# Designing an antibody Fv against a DUF2513 protein

The target, a DUF2513 domain-containing protein from a Pseudomonadota bacterium: MKRIRLLLLKILRHLRDNGGNGGYATSPDFSPEYSKEQVDYHIHLCREAGLVRCTDVQCGNGELKTELVLTWQGHEYLDDNRD

The starting Fv: VH: QVQLQQSGADLVRPGASVKLSCTASGFTITSYFMHWVKQRPEQGLEWIGRIDPEKGTSKYAPKFQDKATLTADTSSNTAYLQLSSLTSEDTAVYYCGRGSDFDSWGQGTTLTVSS VL: DIVMTQSQKLMSTSVGDRVSITCKASQIVFFLLAWYQQKPGQSPKPLIYLADTRFTGVPDRFTGSGSGTDFTLTINNVQSDDLADYFCLQSYRSPPTFGAGTKLELK

Modelled complex:
């Protein structure tokens, strides 16, 4: 799957802007511009680069949901790589 | 068509200051960080710094902290590099670049510092 | 600062060959690596970003590979128009830093 720089940055900005007090955000829906598969792939790339961390949060029905948080390096990268 | 047009070659004396310009067309500079790079044959490419033209805030490589000043004029869509207290070490070609991926480069400005 | 090392300063090749230009980072930069082409008297031109993705308009004979610290730009079916200097750039940590370049010339 092709790496898209703008999608990486869009994910990081989403996490910065939607992290709430706990810093957690759910995976964004960027349809129709980007598919769920593209977003998931780019979240994986951000995790590999140490820009994003995942954590599982238990829902009220017992399901685990993956929540995302921007790491320290993720904040620094985004501060230096706006576009 | 995205284009970065830089000011012309300049010949200056040691101790002077110079202000180099980079005018954008095909996009608005407030949407991007604007970067500056120095090129010398022996030293290769060196990052000087970047400006956020929207906020007017800059970040510099430590080597250039006391040498370079980055500014922007959003009304003229132009970024500027000011170099102070010029020495022969400042003789180089200077480039501006768009965004952190440098997806567009200016044509370069040759600066010569000579007695 | 992260040092980007291009151990090959000069490479000689022939039209039609495959050439591999390497770049090594002194610290992990993951995939946050780009390649640029510069011909004499011209500004750099973008080739590859995010280690393996071509900028728009770049011919598919240019391919980027690697991650972490070791990166390769491969030029397949070298053309005379490909004779230039090639630089890598890391953008993972500030300051972004360039390799010293590799000059590609004809035998």
């Amino acid at each position: 799957m092709k790496r898209i720089r703008l999608l990486l940055l869009k994910i990081l900005r989403h996490l910065r802007d939607n992290g709430g007090n706990g810093g957690y955000a759910t995976s964004p829906d960027f349809s129709p511009e980007y598919s769920k598969e593209q977003v998931d792939y780019h979240i994986h790339l951000c995790r590999e680069a140490g820009l994003v961390r995942c954590t599982d949060v238990q829902c009220g029905n017992g399901e685990l949901k993956t929540e995302l948080v921007l790491t320290w390096q993720g904040h620094e990268y985004l501060d230096d790589n706006r576009d | 068509q995205v284009q970065l047009q830089q000011s012309g070659a300049d010949l200056v004396r040691p101790g002077a200051s110079v202000k180099l310009s980079c005018t954008a067309s095909g996009f608005t500079i407030t949407s991007y960080f604007m970067h500056w790079v120095k090129q010398r044959p022996e030293q290769g490419l060196e990052w000087i710094g970047r400006i956020d033209p929207e906020k007017g805030t800059s970040k510099y490589a430590p080597k250039f902290q006391d040498k370079a000043t980055l500014t922007a004029d959003t009304s003229s869509n132009t970024a500027y590099l000011q170099l102070s207290s010029l020495t022969s070490e400042d003789t180089a070609v200077y480039y501006c670049g768009r965004g952190s991926d440098f997806d567009s480069w200016g044509q370069g400005t040759t600066l010569t510092v000579s007695s | 600062d992260i040092v980007m090392t291009q151990s090959q300063k000069l490479m000689s090749t022939s039209v039609g060959d495959r050439v591999s230009i390497t770049c090594k980072a002194s610290q992990i930069v993951f995939f946050l690596l780009a390649w640029y082409q510069q011909k004499p008297g011209q500004s750099p031109k973008p080739l590859i970003y995010l280690a393996d993705t071509r900028f728009t308009g770049v011919p598919d004979r240019f391919t980027g590979s690697g991650s972490g610290t070791d990166f390769t730009l491969t030029i397949n079916n070298v053309q005379s128009d490909d004779l230039a200097d090639y630089f890598c750039l890391q953008s993972y940590r500030s300051p972004p830093t360039f390799g010293a370049g590799t000059k590609l010339e004809l035998k």

The site joins the two ends of the target sequence. VH mainly faces Asp79 to Asp83, where a helix runs into the C-terminal tail. VL covers the basic N-terminal stretch, Lys2 to Arg5, and a largely helical patch including Leu8, Leu45, Glu48, Ala49, Gln73 and Tyr77. Antibody residues are labelled VH or VL and numbered sequentially along each chain; unlabelled residues are the target's.

All structures and binding outcomes here are computational estimates, and none has been measured. Each round is compared with the parent sequence, the best design up to that point.

## CDR-H2, CDR-H3 and the VL loops

Round 1 combines VH Lys59Gln with VL Ser91Thr and is predicted to destabilize the complex severely. In the parent sequence, VH Lys59 forms a salt bridge with Asp80, while VL Ser91 only grazes Tyr77 and Asn81. Glutamine removes the charge and threonine adds a methyl group, but no reliable pose emerges, and either could be responsible.

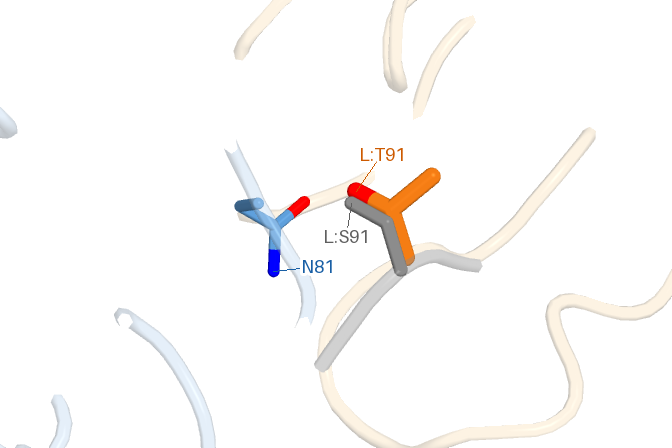
VL Ser91Thr near Asn81, with the old side chain in gray, the new one in orange and target residues in blue. Only one of the repeated predictions is pictured each time, with dashes for its possible hydrogen bonds; some don't hold up in repeat predictions, and the text doesn't count them.

VH Ser100Ala, in round 2, ranks lower. The CDR-H3 serine hydrogen-bonds to Asn81 and the Asp80 backbone, and its own backbone bonds to Asp83. Alanine only brushes the target. A new salt bridge from VH Arg50 to Asp80 apparently cannot make up for the missing hydroxyl.

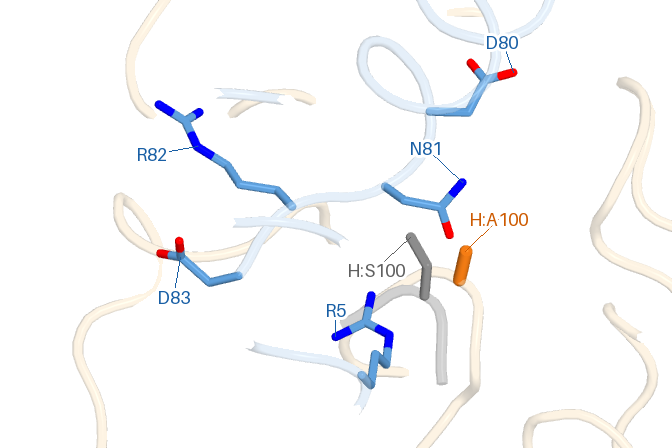
VH Ser100Ala with Arg5 and Asp80 to Asp83.

In round 3, VL Tyr92Asn is predicted to be highly damaging. This CDR-L3 tyrosine hydrogen-bonds to the Ala49 backbone and lies against Gln73, which its own backbone also bonds to. The mutant cannot be placed confidently; asparagine is polar, but probably too short to span the same gap.

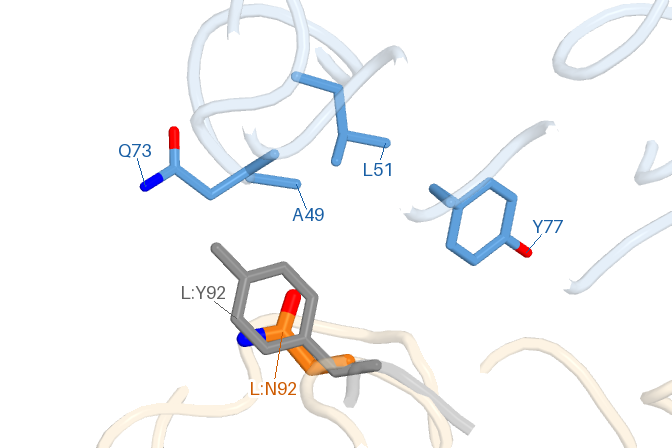
VL Tyr92Asn with Ala49, Leu51, Gln73 and Tyr77.

Round 4 brings VL Leu50Tyr, which is predicted to be tolerated without benefit. Both CDR-L2 residues pack against Arg3, Arg5 and Leu8 and make a backbone hydrogen bond to Arg3, so the ring seems to add little. Elsewhere, VH Thr30 loses its backbone bond to Arg82. Leucine stays.

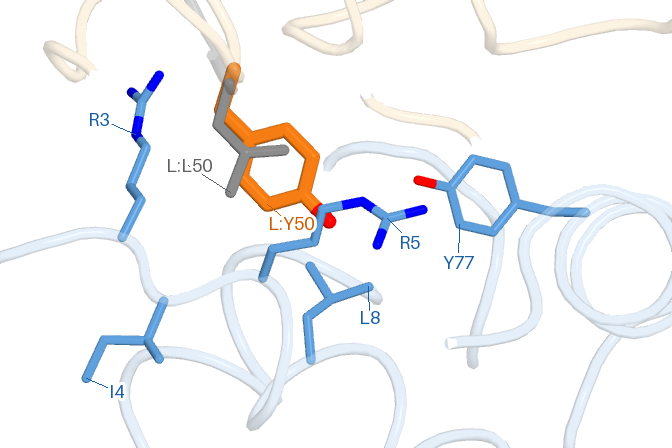
VL Leu50Tyr with Arg3, Ile4, Arg5, Leu8 and Tyr77.

VL Tyr92Leu is expected to reduce affinity sharply in round 5, and yields no dependable pose. Leucine keeps some hydrophobic bulk but cannot hydrogen-bond to Ala49 through its side chain. Together with asparagine, it suggests that this position needs tyrosine's reach, ring and hydroxyl in combination.

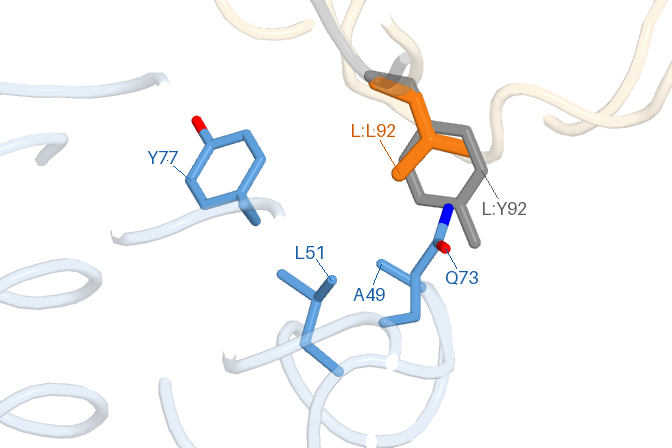
VL Tyr92Leu with Ala49, Leu51, Gln73 and Tyr77.

## Around the target's tail and helical patch

In round 6, VH Phe33Tyr is predicted to stabilize the complex. The CDR-H1 ring still rests on Asp79, Asp80 and Arg82, and now hydrogen-bonds to the Asp79 backbone. The added hydroxyl likely helps because it finds a partner without disturbing the packing. This becomes the parent sequence.

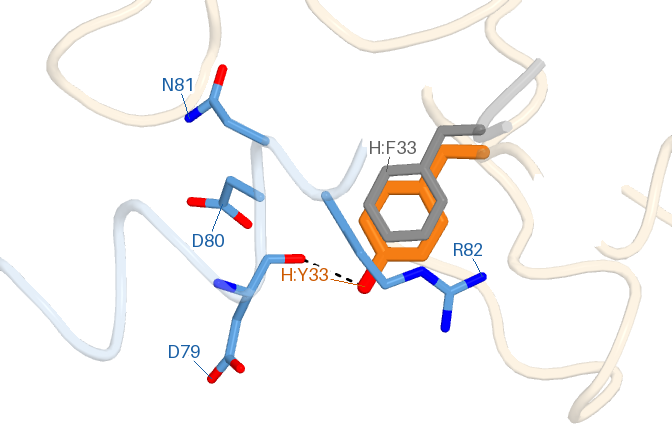
VH Phe33Tyr with Asp79, Asp80, Asn81 and Arg82.

VL Leu32Phe, in CDR-L1, leaves the ranking about level in round 7. Leucine touches Tyr77, whereas phenylalanine also reaches Ala49 and Leu51. VH Ser100 gains a bond to Asn81 and VL Leu50 meets Leu8, but VL Phe31 leaves Leu8 and VL Thr53 loses its bond to the Arg3 backbone. Gains and losses may cancel, and the mutation is not kept.

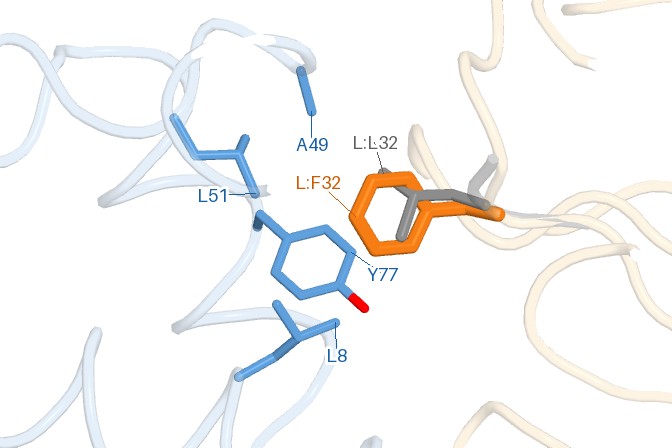
VL Leu32Phe with Leu8, Ala49, Leu51 and Tyr77.

Round 8 pairs VH Ser31His with VL Ser91Phe and is computed to be strongly unfavorable. Both serines make only glancing contact, VH Ser31 with Asp83 and VL Ser91 with Tyr77 and Asn81. Either ring might crowd the interface, but without a credible pose the cause stays open.

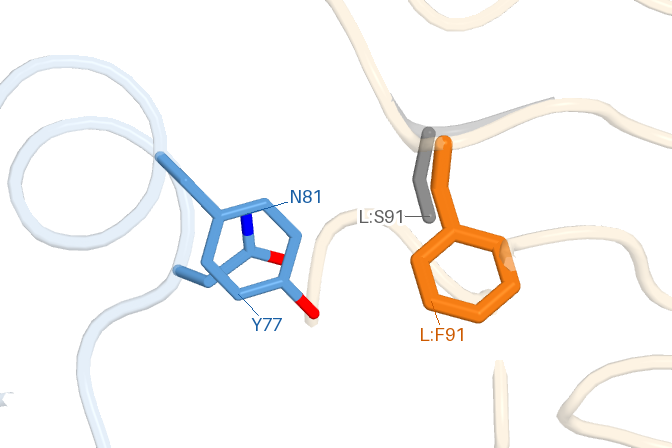
VL Ser91Phe with Tyr77 and Asn81.

VH Ser100Val ranks far lower in round 9, with no trustworthy pose. The serine sits against Asn81 and bonds to the Asp80 backbone. Valine, like alanine, lacks the hydroxyl, and its branched side chain probably also fits poorly in this polar spot.

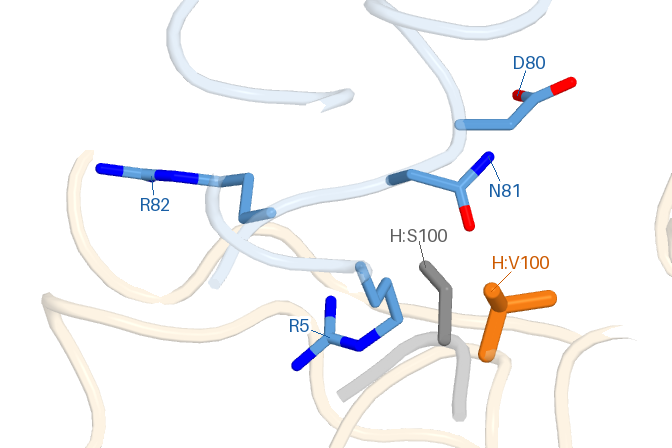
VH Ser100Val with Arg5, Asp80, Asn81 and Arg82.

## CDR-L2 and the loops on either side

Round 10, with VH Ser31Asp and VL Thr53Val, is expected to enhance affinity. VL Val53 trades threonine's hydrogen bond to the Arg3 backbone for packing on that residue, and VL Leu50 gains contact with Leu8. VH Asp31 only skims Arg82 and Asp83. Snugger packing at the target's N-terminus is a plausible reason, though neither mutation can be credited alone. Both enter the parent sequence.

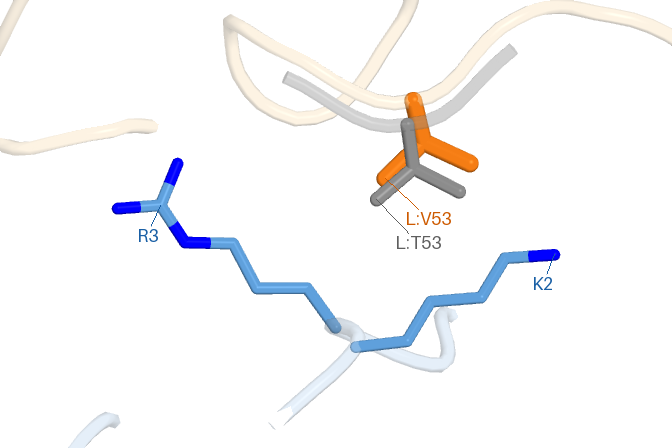
VL Thr53Val with Lys2 and Arg3.

In round 11, VH Arg50Asn with VL Leu50Ile is predicted to be very damaging, and the pose becomes uncertain. VH Arg50 barely meets Asp79 and Asp80, yet its charge may suit them. Isoleucine, unlike leucine or tyrosine, branches next to the backbone and might upset the fit against Arg3, Arg5 and Leu8. The effects cannot be separated.

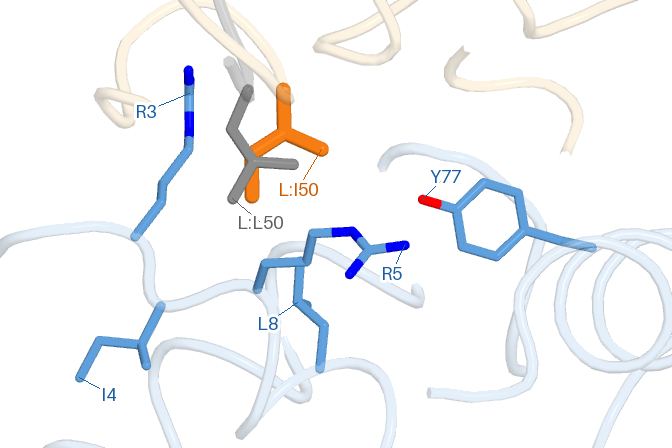
VL Leu50Ile with Arg3, Ile4, Arg5, Leu8 and Tyr77.

Round 12 tries VL Leu32Phe on the current parent sequence, where it is predicted to be advantageous and is kept. Again the ring extends from Tyr77 to Ala49 and Leu51, and VL Phe31 leaves Leu8. This time there is no VL Thr53 hydrogen bond to lose, which may let the broader hydrophobic contact pay off. A mutation's value can depend on its background.

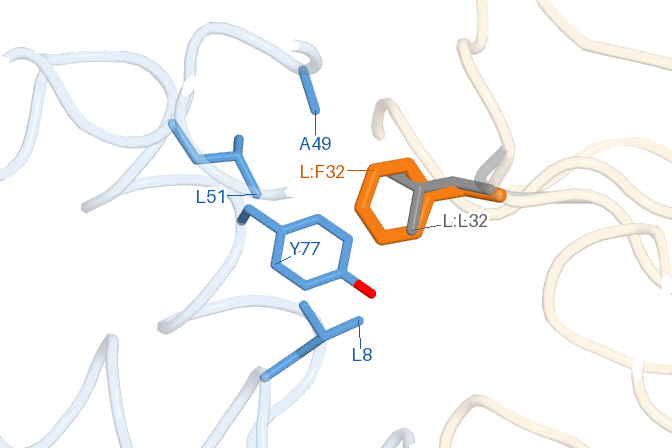
VL Leu32Phe with Leu8, Ala49, Leu51 and Tyr77.

## The C-terminal tail and the rim of the site

VH Tyr32Trp is computed to be unfavorable in round 13. Either ring packs on Asp83, but with tryptophan the backbones of VH Tyr33 and VH Ser100 lose their hydrogen bonds to that residue. The larger ring may nudge the tail aside, at a cost that a new bond from VH Ser100 to Asn81 does not cover.

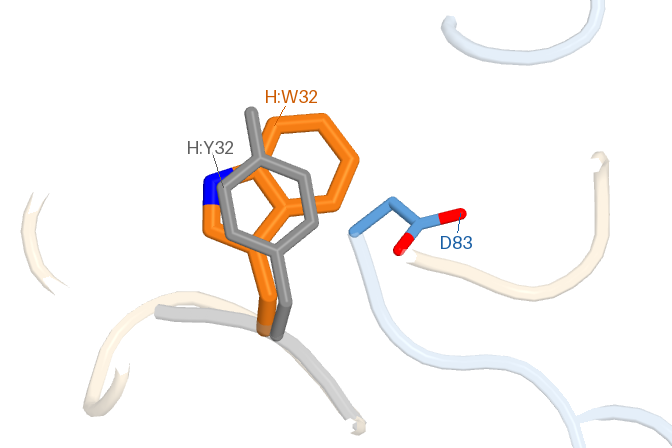
VH Tyr32Trp beside Asp83.

Round 14 joins VH Gly99Tyr to VL Phe30Val and ranks much lower. Where glycine scarcely reaches Asp83, tyrosine presses on Arg5, Arg82 and Asp83. Its neighbor VH Ser100 gains a hydrogen bond to Asn81 but loses its packing there and its Asp80 bond, while VH Tyr33 releases Asp83. VL Val30 still contacts Glu48 and Ala49. Crowding in CDR-H3 is plausible, but the smaller valine could also contribute.

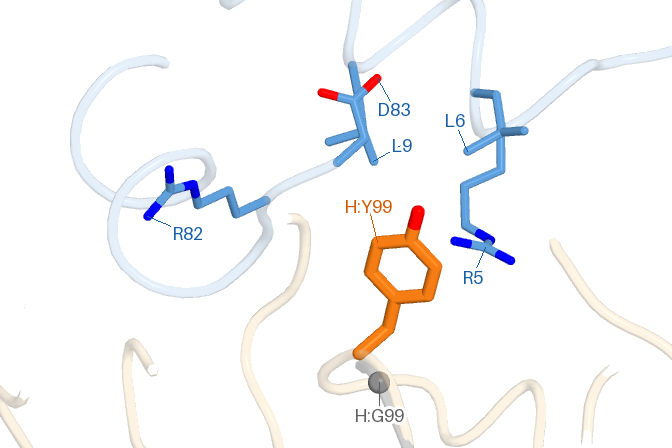
VH Gly99Tyr with Arg5, Leu6, Leu9, Arg82 and Asp83.

In round 15, VH Lys59Arg is expected to reduce affinity. Arginine keeps the Asp80 salt bridge and adds one to Glu76, while VH Arg50 engages Asp79 and Asp80. However, the backbone bonds from VH Tyr33 and VH Ser100 to Asp83 disappear, and they seem to matter more than the extra charge pairing.

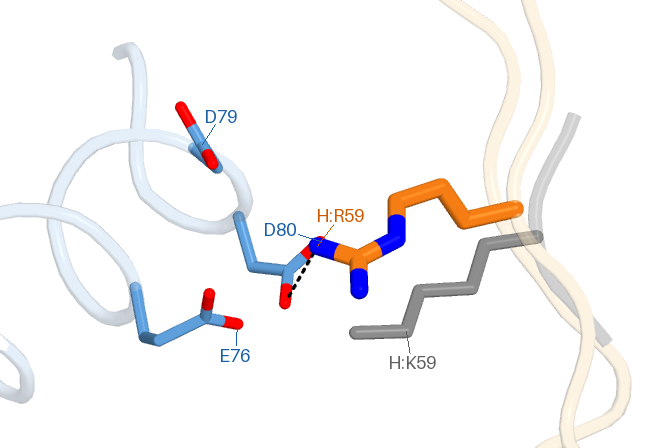
VH Lys59Arg with Glu76, Asp79 and Asp80.

The framework mutation VL Tyr49His is computed to be roughly neutral in round 16. Histidine packs on Arg5 as tyrosine does, and VL Phe31 regains Leu8. Either flat ring appears to serve, and the parent sequence is unchanged.

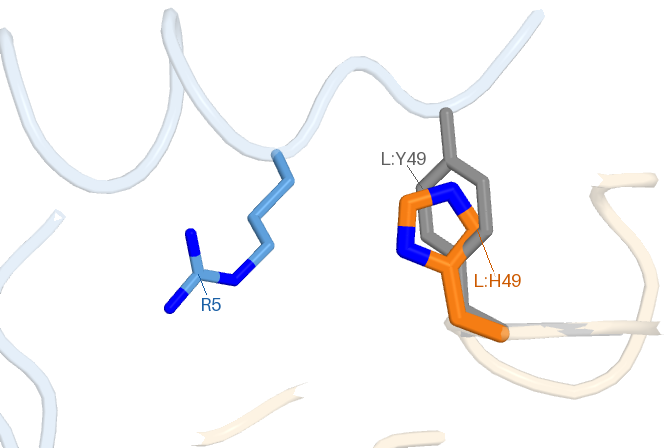
VL Tyr49His beside Arg5.

Round 17 tests VH Tyr33Trp, which is predicted to destabilize the complex greatly. Tryptophan spreads across Asp79 to Arg82 but loses the Asp79 hydrogen bond, and the backbone bonds to Asp83 from this position and VH Ser100 also go. VH Ser100 bonding to Asn81 and VL Phe31 touching Leu8 do not compensate. The position seems to suit a single ring, preferably with a hydroxyl.

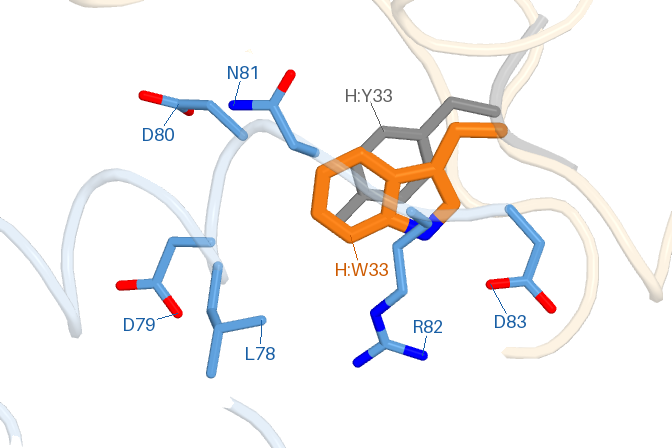
VH Tyr33Trp with Leu78 to Asp83.

VL Phe30Leu with VL Tyr92Lys ranks far lower in round 18 and gives no convincing pose. The pair removes the ring covering Glu48 and Ala49, along with the tyrosine that bonds to Ala49 and packs on Leu51 and Gln73. Earlier rounds make the tyrosine's loss a likely cause, although VL Leu30 is not tested alone.

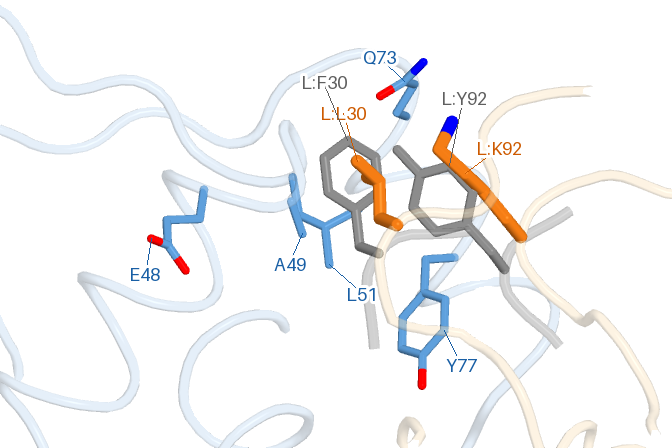
VL Tyr92Lys and VL Phe30Leu with Glu48, Ala49, Leu51, Gln73 and Tyr77.

## What the target wants from a binder

The best design comes from round 12 and carries VH Ser31Asp, VH Phe33Tyr, VL Leu32Phe and VL Thr53Val. It ranks far above the start, with a confidently predicted interface.

Its sequence: VH: QVQLQQSGADLVRPGASVKLSCTASGFTITDYYMHWVKQRPEQGLEWIGRIDPEKGTSKYAPKFQDKATLTADTSSNTAYLQLSSLTSEDTAVYYCGRGSDFDSWGQGTTLTVSS VL: DIVMTQSQKLMSTSVGDRVSITCKASQIVFFFLAWYQQKPGQSPKPLIYLADVRFTGVPDRFTGSGSGTDFTLTINNVQSDDLADYFCLQSYRSPPTFGAGTKLELK

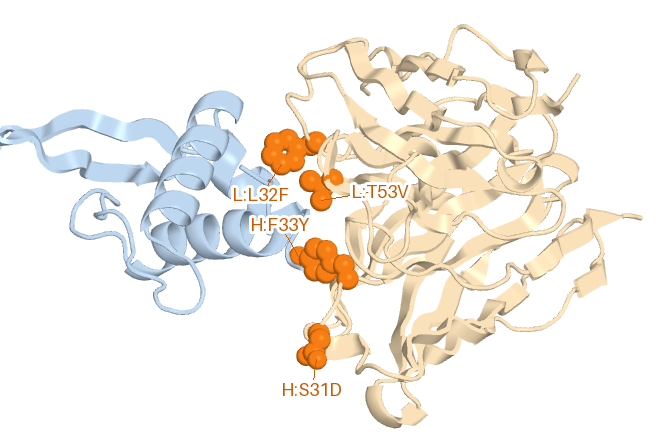
The whole final complex, with the target in pale blue, the binder in pale orange and side chains that differ from the start as orange spheres.

At the target's tail, the predictions favor well-placed hydroxyls: VH Tyr33 for the Asp79 backbone and the small VH Ser100 for the Asp80 backbone. VH Tyr32 covers Asp83, and lysine is preferred to arginine at VH 59, opposite Asp80. The model also pairs the target's arginines with acids, though these go untested: VH Asp52 and VH Glu54 with Arg82, VH Asp101 with Arg5, and VL Asp52 with Arg3.

On the helical patch, the predictions favor VL Tyr92 bridging Ala49 and Gln73, alongside phenylalanines at VL 30 to 32. The last of these helps only once VH Asp31 and VL Val53 are present. Near the N-terminus there is more freedom, with tyrosine or histidine at VL 49 and leucine or tyrosine at VL 50.

The predictions argue against replacing VL Tyr92, removing the VH Ser100 hydroxyl, or putting tryptophan at VH 32 or 33. They also discourage adding contacts at the expense of the backbone hydrogen bonds that hold Asp83.